# Designing a minibinder for FliW

The target is flagellar assembly factor FliW, from Natranaerobiales.

Target sequence: MKITSPHFGEIEVNEDKIITFPTGLIGFSDCKRYLLLEGEQGTPFWYLQSVEQEDLFFVMIDPTNFFEDYQIEPSSQDLAAIDLKESENAVILTLVTVPEQDIKSATVNLKGPVIINPDRRLGKQIVLHPSDYTTKHPLFNDQGTKARGAV

Starting minibinder: SSKMQKLVEELDKEAKKYINEPQEEAFEKVKNSEAFRRLAEFLEKRKIDPEIILRFILPILDIQKKANQ

Predicted structure:
Amino acid sequence: MKITSPHFGEIEVNEDKIITFPTGLIGFSDCKRYLLLEGEQGTPFWYLQSVEQEDLFFVMIDPTNFFEDYQIEPSSQDLAAIDLKESENAVILTLVTVPEQDIKSATVNLKGPVIINPDRRLGKQIVLHPSDYTTKHPLFNDQGTKARGAV
Amino acid sequence: SSKMQKLVEELDKEAKKYINEPQEEAFEKVKNSEAFRRLAEFLEKRKIDPEIILRFILPILDIQKKANQ
């Protein structure tokens, strides 16, 4: 099976590479099967490419490369949903939005991270409650690497 | 935050000059620009690697270019 990614062009889809999101992503619950694609040269970029809707993909970052104080503890229920017992085995990524094609105004959803079990190829977007993290945290601000509200 | 955003905007404008080049070639050219130097000076005291910012901008520009085709 082949898909055409806007970023990567034509990709051959192998079943052993598909990550299943049993509940999808928020706002995209009908799309459940994705490829997780690493950005070039070990940058913090990752892409989540739907194999069910070829024009649907998400840009994500490894938040620890931008926010040194970002730490989350997924609930036991969220970990169980991706067949994990311990949070340290999860891959944690955060969704990036570039509003109105304005890169300087990019935001990152620190409240709704994506957690992935790479061994079982299961993923879930979780919502942190209660949390001081926000869904539209500015990626570029004068406070630098703070994940919590600006002072 | 307007200062950081202004520097990122200047870097984005510089990167757009090379939107039709391979990303690694564009990266090297933008890294040698005044826009990058100004951003690097601003980020020096904040211990943020300015190359990561450029590594964020270039793929986003490529995505936006393909979305507009």

Every structure and binding outcome here is a computed prediction, not a measurement.

## 1. Binder positions 4 and 64

The binder's Met4 rests against target Phe140 and Asn141, and its Gln64 against target Gln101. How do leucine in place of Met4 and phenylalanine in place of Gln64 look for binding?

Promising: predicted binding improves, and this design becomes the parent. Leu4 keeps methionine's contacts, while Phe64 also reaches target Val98 and Ile103. Covering those nonpolar side chains may help, though neither edit is tested alone.

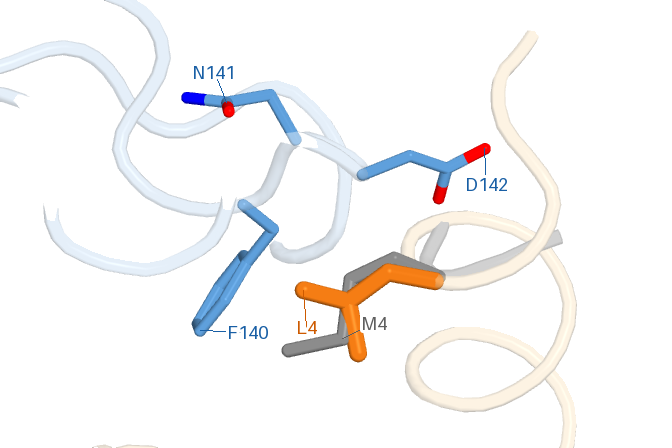
Leucine (orange) in place of Met4 (gray), beside target Phe140, Asn141 and Asp142 (blue). Dashes in these pictures mark polar contacts in a single prediction; a bond that most other predictions lack is treated as absent in the text.

## 2. Binder positions 53 and 61

In the binder's fourth helix, Ile53 meets target Phe140 and Leu61 meets target Ile103. Would proline in place of Ile53 and methionine in place of Leu61 tighten or loosen the grip?

Loosen it, the prediction says, so the parent stays. Both new residues only graze their partners, and binder Phe64 loses Ile103. Proline may also distort the helix.

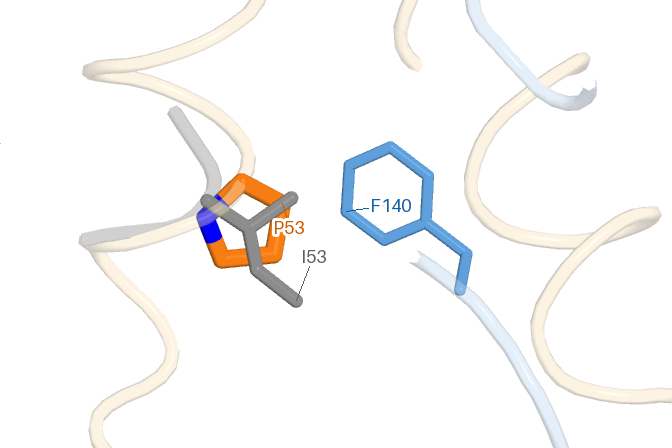
Proline in place of Ile53, beside target Phe140.

## 3. Binder positions 4 and 64

Leu4 lies against target Phe140 and Asn141, and Phe64 against target Val98, Gln101 and Ile103. What do lysine in place of Leu4 and glutamine in place of Phe64 do to affinity?

Predicted affinity falls sharply, and no reliable binding arrangement emerges. The starting design accommodates Gln64, so suspicion falls on lysine's charge beside Phe140, although both edits may contribute.

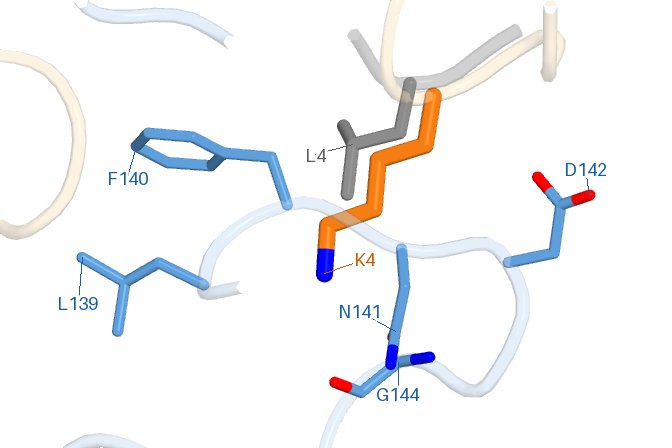
Lysine in place of Leu4, near target Phe140, Asn141 and Asp142.

## 4. Binder positions 48 and 62

Ile48, in a loop, touches target Gly144 and Thr145, while Asp62 just brushes target His7. How do leucine in place of Ile48 and asparagine in place of Asp62 look?

Very poor; predicted binding deteriorates greatly. Leu48 contacts target Phe66 instead, and Asn62 has no lasting partner. Hydrogen bonds from binder Gln5 and Asn68 disappear too, suggesting a wider disturbance that cannot be pinned on either edit.

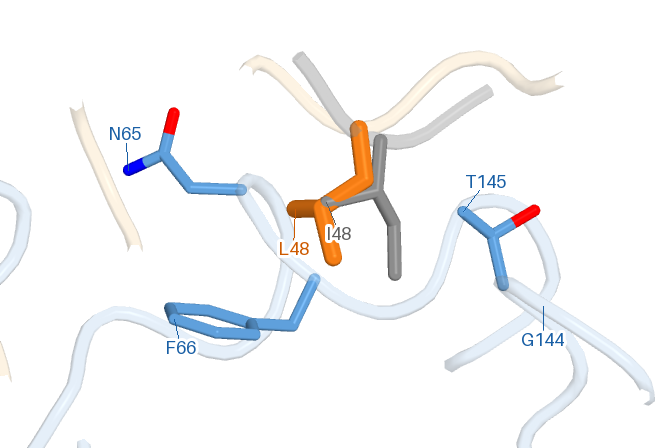
Leucine in place of Ile48, with target Phe66, Gly144 and Thr145.

## 5. Binder position 4

Leu4, in the first helix, touches target Phe140 and Asn141, and its backbone hydrogen-bonds to target Asp142. Would tyrosine in place of Leu4 tighten or loosen the grip?

Tighten it, by prediction, making this the new parent. Tyr4 keeps the same partners, and binder Ile53 gains target Phe66. A broad aromatic ring plausibly covers this part of the target more fully.

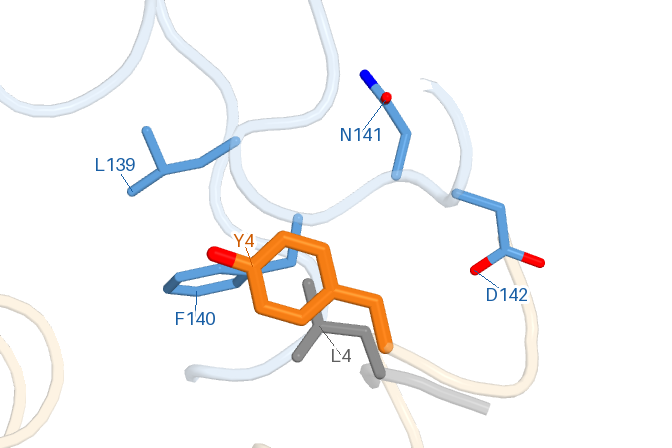
Tyrosine in place of Leu4, beside target Phe140, Asn141 and Asp142.

## 6. Binder positions 9 and 60

Glu9 forms a salt bridge with target Lys104, and Ile60 nestles against target Phe45 and Ile103. How do tyrosine in place of Glu9 and methionine in place of Ile60 affect affinity?

Computed affinity decreases steeply, with no dependable model of the complex. Losing the charge pair, reshaping a nonpolar contact, or both could be responsible.

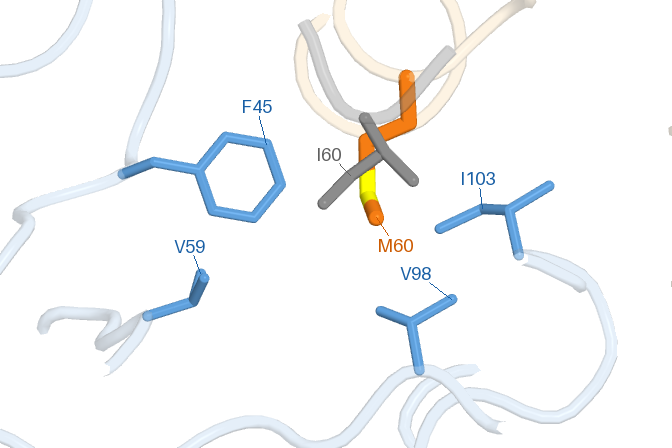
Methionine in place of Ile60, among target Phe45, Val59, Val98 and Ile103.

## 7. Binder position 60

The parent's Ile60 contacts target Phe45 and Ile103. How does methionine in place of Ile60 look on its own?

Very poor; predicted binding deteriorates badly, again without a convincing complex. This edit alone is enough to do the damage, so the cost of Tyr9 remains unknown. The site seems to need isoleucine's compact, branched shape as well as its hydrophobicity.

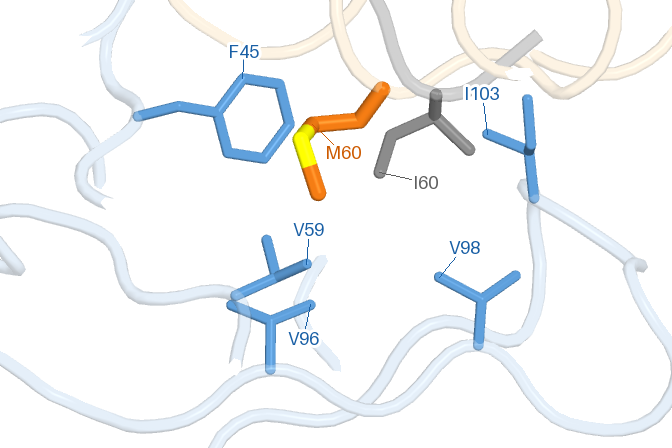
Methionine in place of Ile60, overlaid on the parent's pose near target Phe45 and Ile103.

## 8. Binder positions 8 and 52

Val8 touches target Lys104 and Phe140, and Ile52 touches target Pro44 and Phe66. Would glutamine in place of Val8 and tryptophan in place of Ile52 tighten or loosen the grip?

Loosen it greatly in the model, where the binder sits differently. Gln8 hydrogen-bonds to the backbone of target Asn141, while Trp52 meets target Thr43, Pro44, Phe45 and Phe140. Added polarity or bulk may be incompatible with the parent's fit.

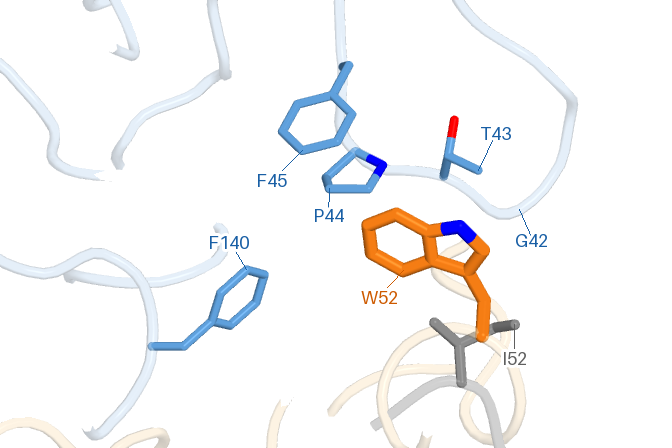
Tryptophan in place of Ile52, with the parent overlaid on the new pose, near target Thr43, Pro44, Phe45 and Phe140.

## 9. Binder position 4

Tyr4 leans on target Phe140 and Asn141. What does asparagine in place of Tyr4 do to affinity?

Predicted affinity decreases. Asn4 retains those neighbors and adds a hydrogen bond to the backbone of Asn141, which apparently cannot compensate for the ring's lost surface.

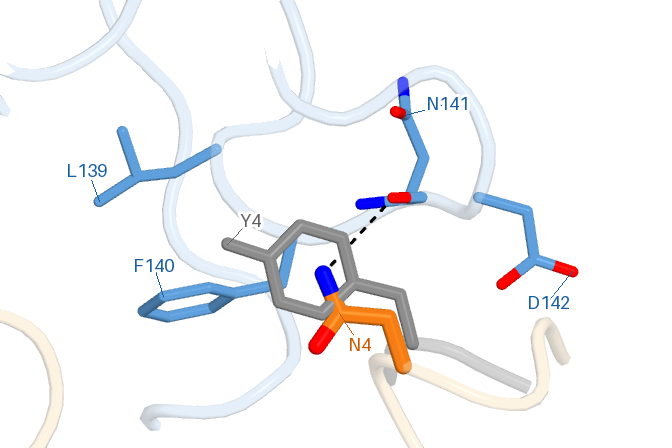
Asparagine in place of Tyr4, beside target Phe140, Asn141 and Asp142.

## 10. Binder position 4

The parent still has Tyr4 against target Phe140 and Asn141. How does valine in place of Tyr4 look?

Poor; modelled binding deteriorates. Val4 keeps the same partners, and binder Gln5 and Arg46 even gain hydrogen bonds to the target's backbone. Valine may be too short, and it is also less suited to a helix.

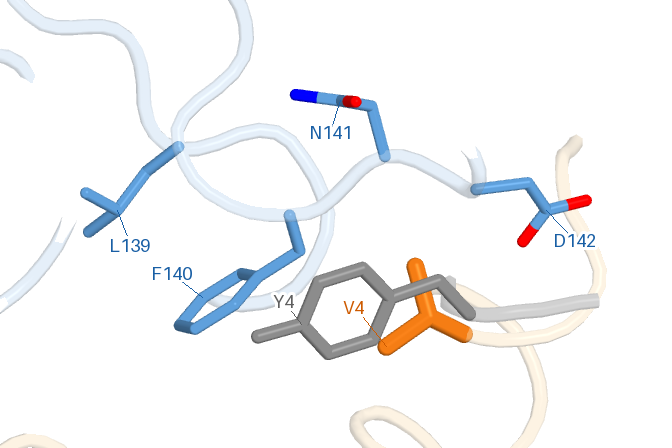
Valine in place of Tyr4, beside target Phe140, Asn141 and Asp142.

## 11. Binder position 56

Phe56 is surrounded by target Phe45, Phe66, Val96, Ile103, Ala106, Leu139 and Phe140. Would leucine in place of Phe56 tighten or loosen the grip?

The prediction is that it loosens. Leu56 reaches only Phe45, probably leaving this hydrophobic pocket underfilled. Binder Arg55 also loses target Gly42, and binder Glu24 comes near the like-charged target Glu40.

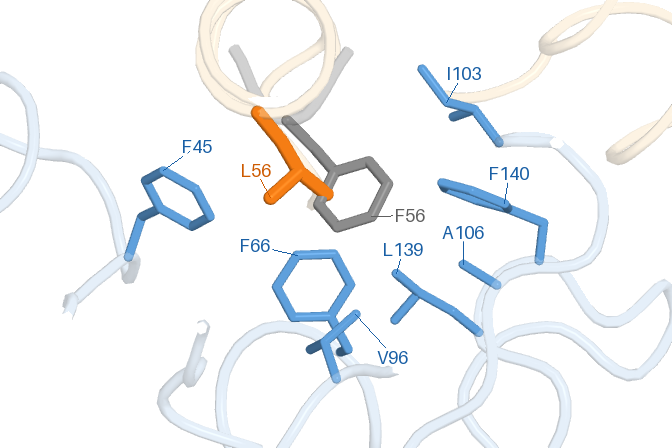
Leucine in place of Phe56, amid target Phe45, Phe66, Val96, Ile103, Leu139 and Phe140.

## 12. Binder position 47

Lys47, a loop residue, makes a salt bridge with target Glu68. How does phenylalanine in place of Lys47 affect affinity?

Expected affinity drops sharply, and the binder cannot be placed with confidence. Phenylalanine cannot pair with a carboxylate, so the lost salt bridge is a plausible cause, though the loop's shape could also suffer.

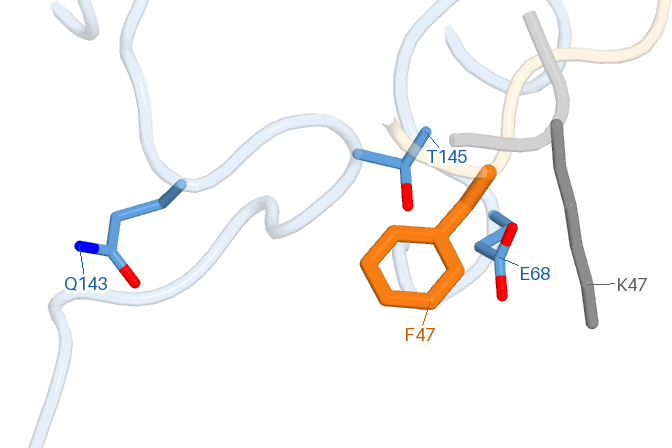
Phenylalanine in place of Lys47, overlaid on the parent's pose near target Glu68, Gln143 and Thr145.

## 13. Binder positions 46 and 68

Arg46, in the third helix, touches target Gly144, and Asn68 hydrogen-bonds to target Gln101. How do proline in place of Arg46 and alanine in place of Asn68 look?

Very poor; predicted binding is far weaker, with no trustworthy pose. Proline could disrupt the helix, and alanine's side chain cannot hydrogen-bond, but their effects are not separated.

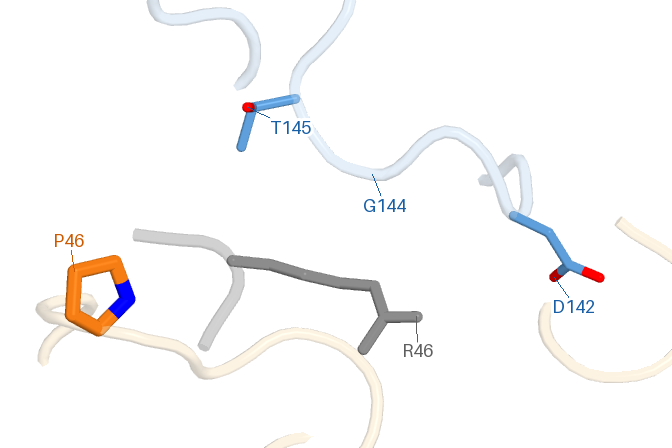
Proline in place of Arg46, overlaid on the parent's pose near target Asp142, Gly144 and Thr145.

## 14. Binder positions 4 and 56

Tyr4 and Phe56 both contact target Phe140, with Phe56 occupying the hydrophobic pocket. Would histidine in place of Tyr4 and threonine in place of Phe56 tighten or loosen the grip?

Loosen it drastically, according to a prediction that settles on no clear arrangement. Since leucine already falls short at 56, small, polar threonine is a likely culprit, but histidine may share the blame.

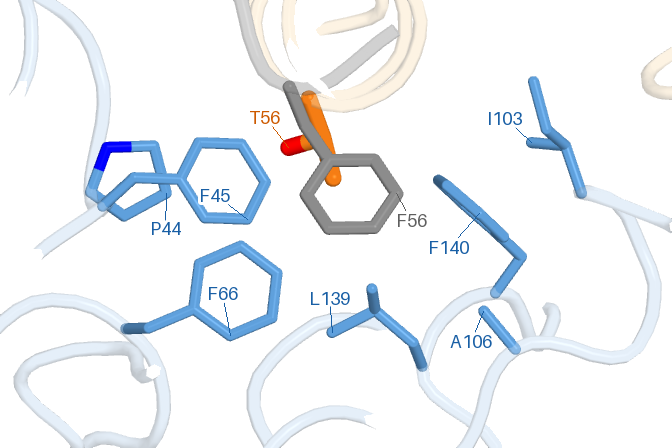
Threonine in place of Phe56, among target Phe45, Phe66, Ile103, Leu139 and Phe140.

## 15. Binder positions 4 and 53

Tyr4 borders target Phe140 and Asn141, while Ile53 touches target Phe66 and Phe140. What do serine in place of Tyr4 and valine in place of Ile53 do to affinity?

Computed affinity decreases. Ser4 adds hydrogen bonds to target Asn141 and Asp142, while Val53 loses Phe66. Both side chains shrink, and the polar gains seem not to repay the reduced packing.

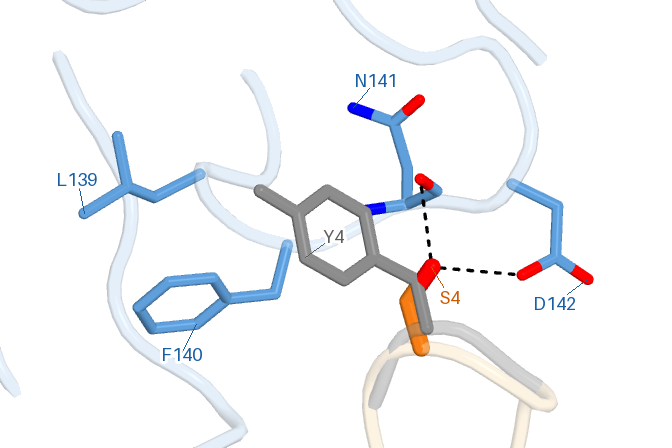
Serine in place of Tyr4, beside target Phe140, Asn141 and Asp142.

## 16. Binder positions 5 and 46

Gln5 touches target Lys104 and Phe140, hydrogen-bonding to the lysine's backbone, and Arg46 touches target Gly144. How do histidine in place of Gln5 and glutamate in place of Arg46 look?

Poor; predicted binding deteriorates. His5 bonds to the backbones of both partners but stops packing against Lys104, and Glu46 only skims Gly144 and Thr145. Binder Tyr4 loses its bond to target Asp142, and binder Phe56 loses target Ile103, so either edit may unsettle the fit.

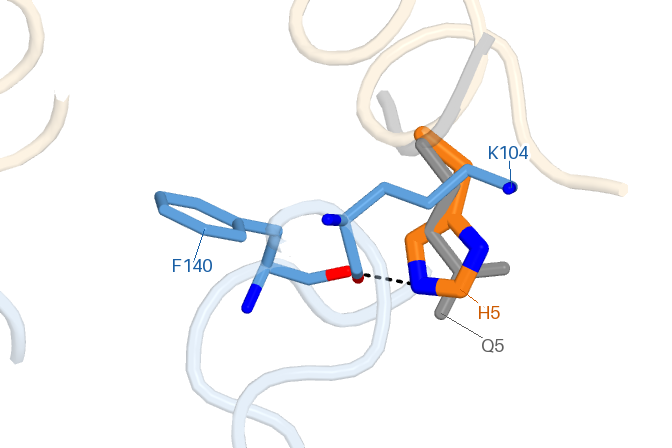
Histidine in place of Gln5, with target Lys104 and Phe140.

## 17. Binder positions 52 and 67

Ile52 rests on target Pro44 and Phe66, while Ala67 makes no consistent target contact. Would leucine in place of Ile52 and leucine in place of Ala67 tighten or loosen the grip?

Tighten it, the model indicates, and both edits enter the new parent. Leu52 keeps the same partners, and Leu67 still has none. Binder Pro59 gains target Thr43, while binder Ile53 loses Phe66. These small shifts do not clearly explain the improvement or show which edit provides it.

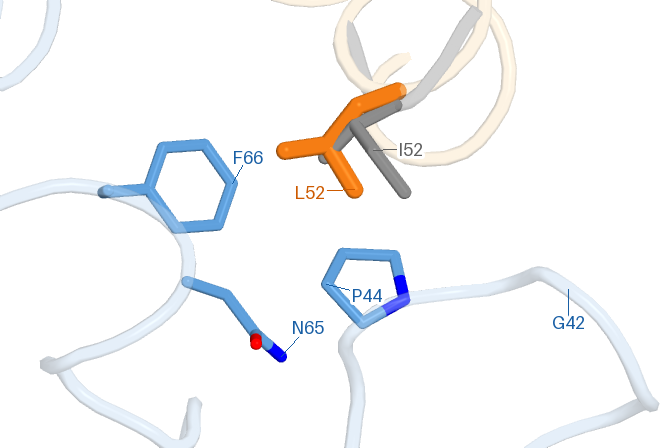
Leucine in place of Ile52, near target Pro44 and Phe66.

## 18. Binder position 2

Ser2, near the start of the chain, lightly brushes target Phe140, Asn141 and Asp142. How does aspartate in place of Ser2 affect affinity?

There is no discernible effect on predicted affinity, so the parent stays. Asp2 only grazes Asp142, and binder Gln5 gains a hydrogen bond to the backbone of Phe140. This position is probably too peripheral to matter much.

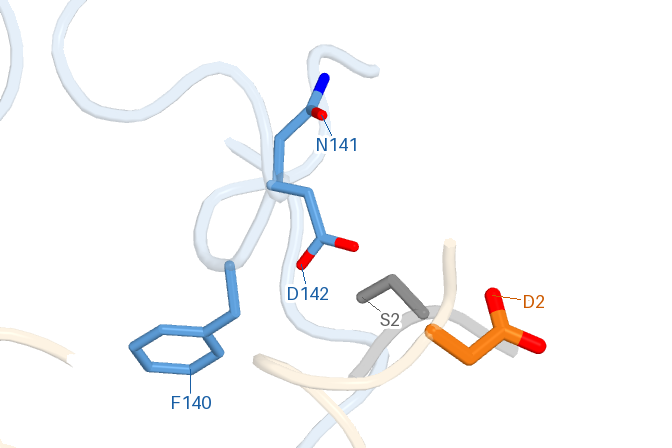
Aspartate in place of Ser2, near target Phe140, Asn141 and Asp142.

## What FliW wants from a binder

The best design is number 17, which carries Tyr4, Leu52, Phe64 and Leu67. It has a confidently modelled interface and is predicted to bind far better than the starting design.

Final sequence: SSKYQKLVEELDKEAKKYINEPQEEAFEKVKNSEAFRRLAEFLEKRKIDPELILRFILPILDIFKKLNQ

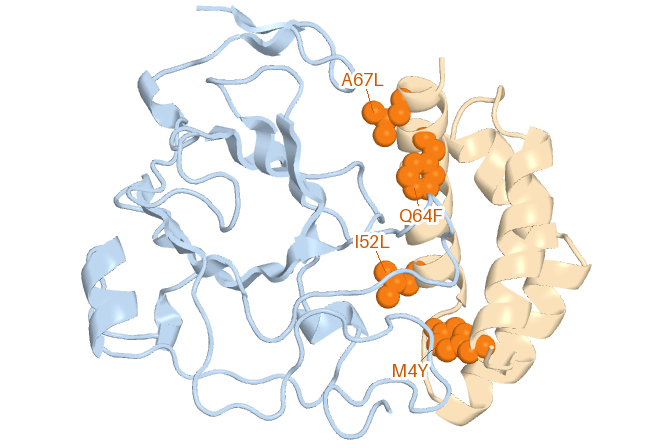
The final complex, with the target pale blue, the binder pale orange and side chains that differ from the start as orange spheres.

The predictions favor a hydrophobic face on the binder's fourth helix. Phe56 fills the pocket lined by target Phe45, Val96, Leu139 and Phe140, and branched Ile60 meets target Phe45 and Ile103. Leu52 against target Pro44 and Phe66, and Phe64 against target Val98 and Ile103, extend that face, though each arrives with another edit.

At binder position 4, the predictions favor a large, uncharged side chain beside target Phe140, with tyrosine the best tried. They also support keeping binder Lys47, which can pair with target Glu68. The final model retains binder Glu9's salt bridge to target Lys104 and binder Asn68's hydrogen bond to target Gln101, though neither is tested alone.

The predictions argue against small side chains at binder positions 4 and 56, methionine at 60, and trading packing for extra hydrogen bonds. Less certainly, because these edits come paired with others, they discourage tryptophan at 52 and new prolines in the helices.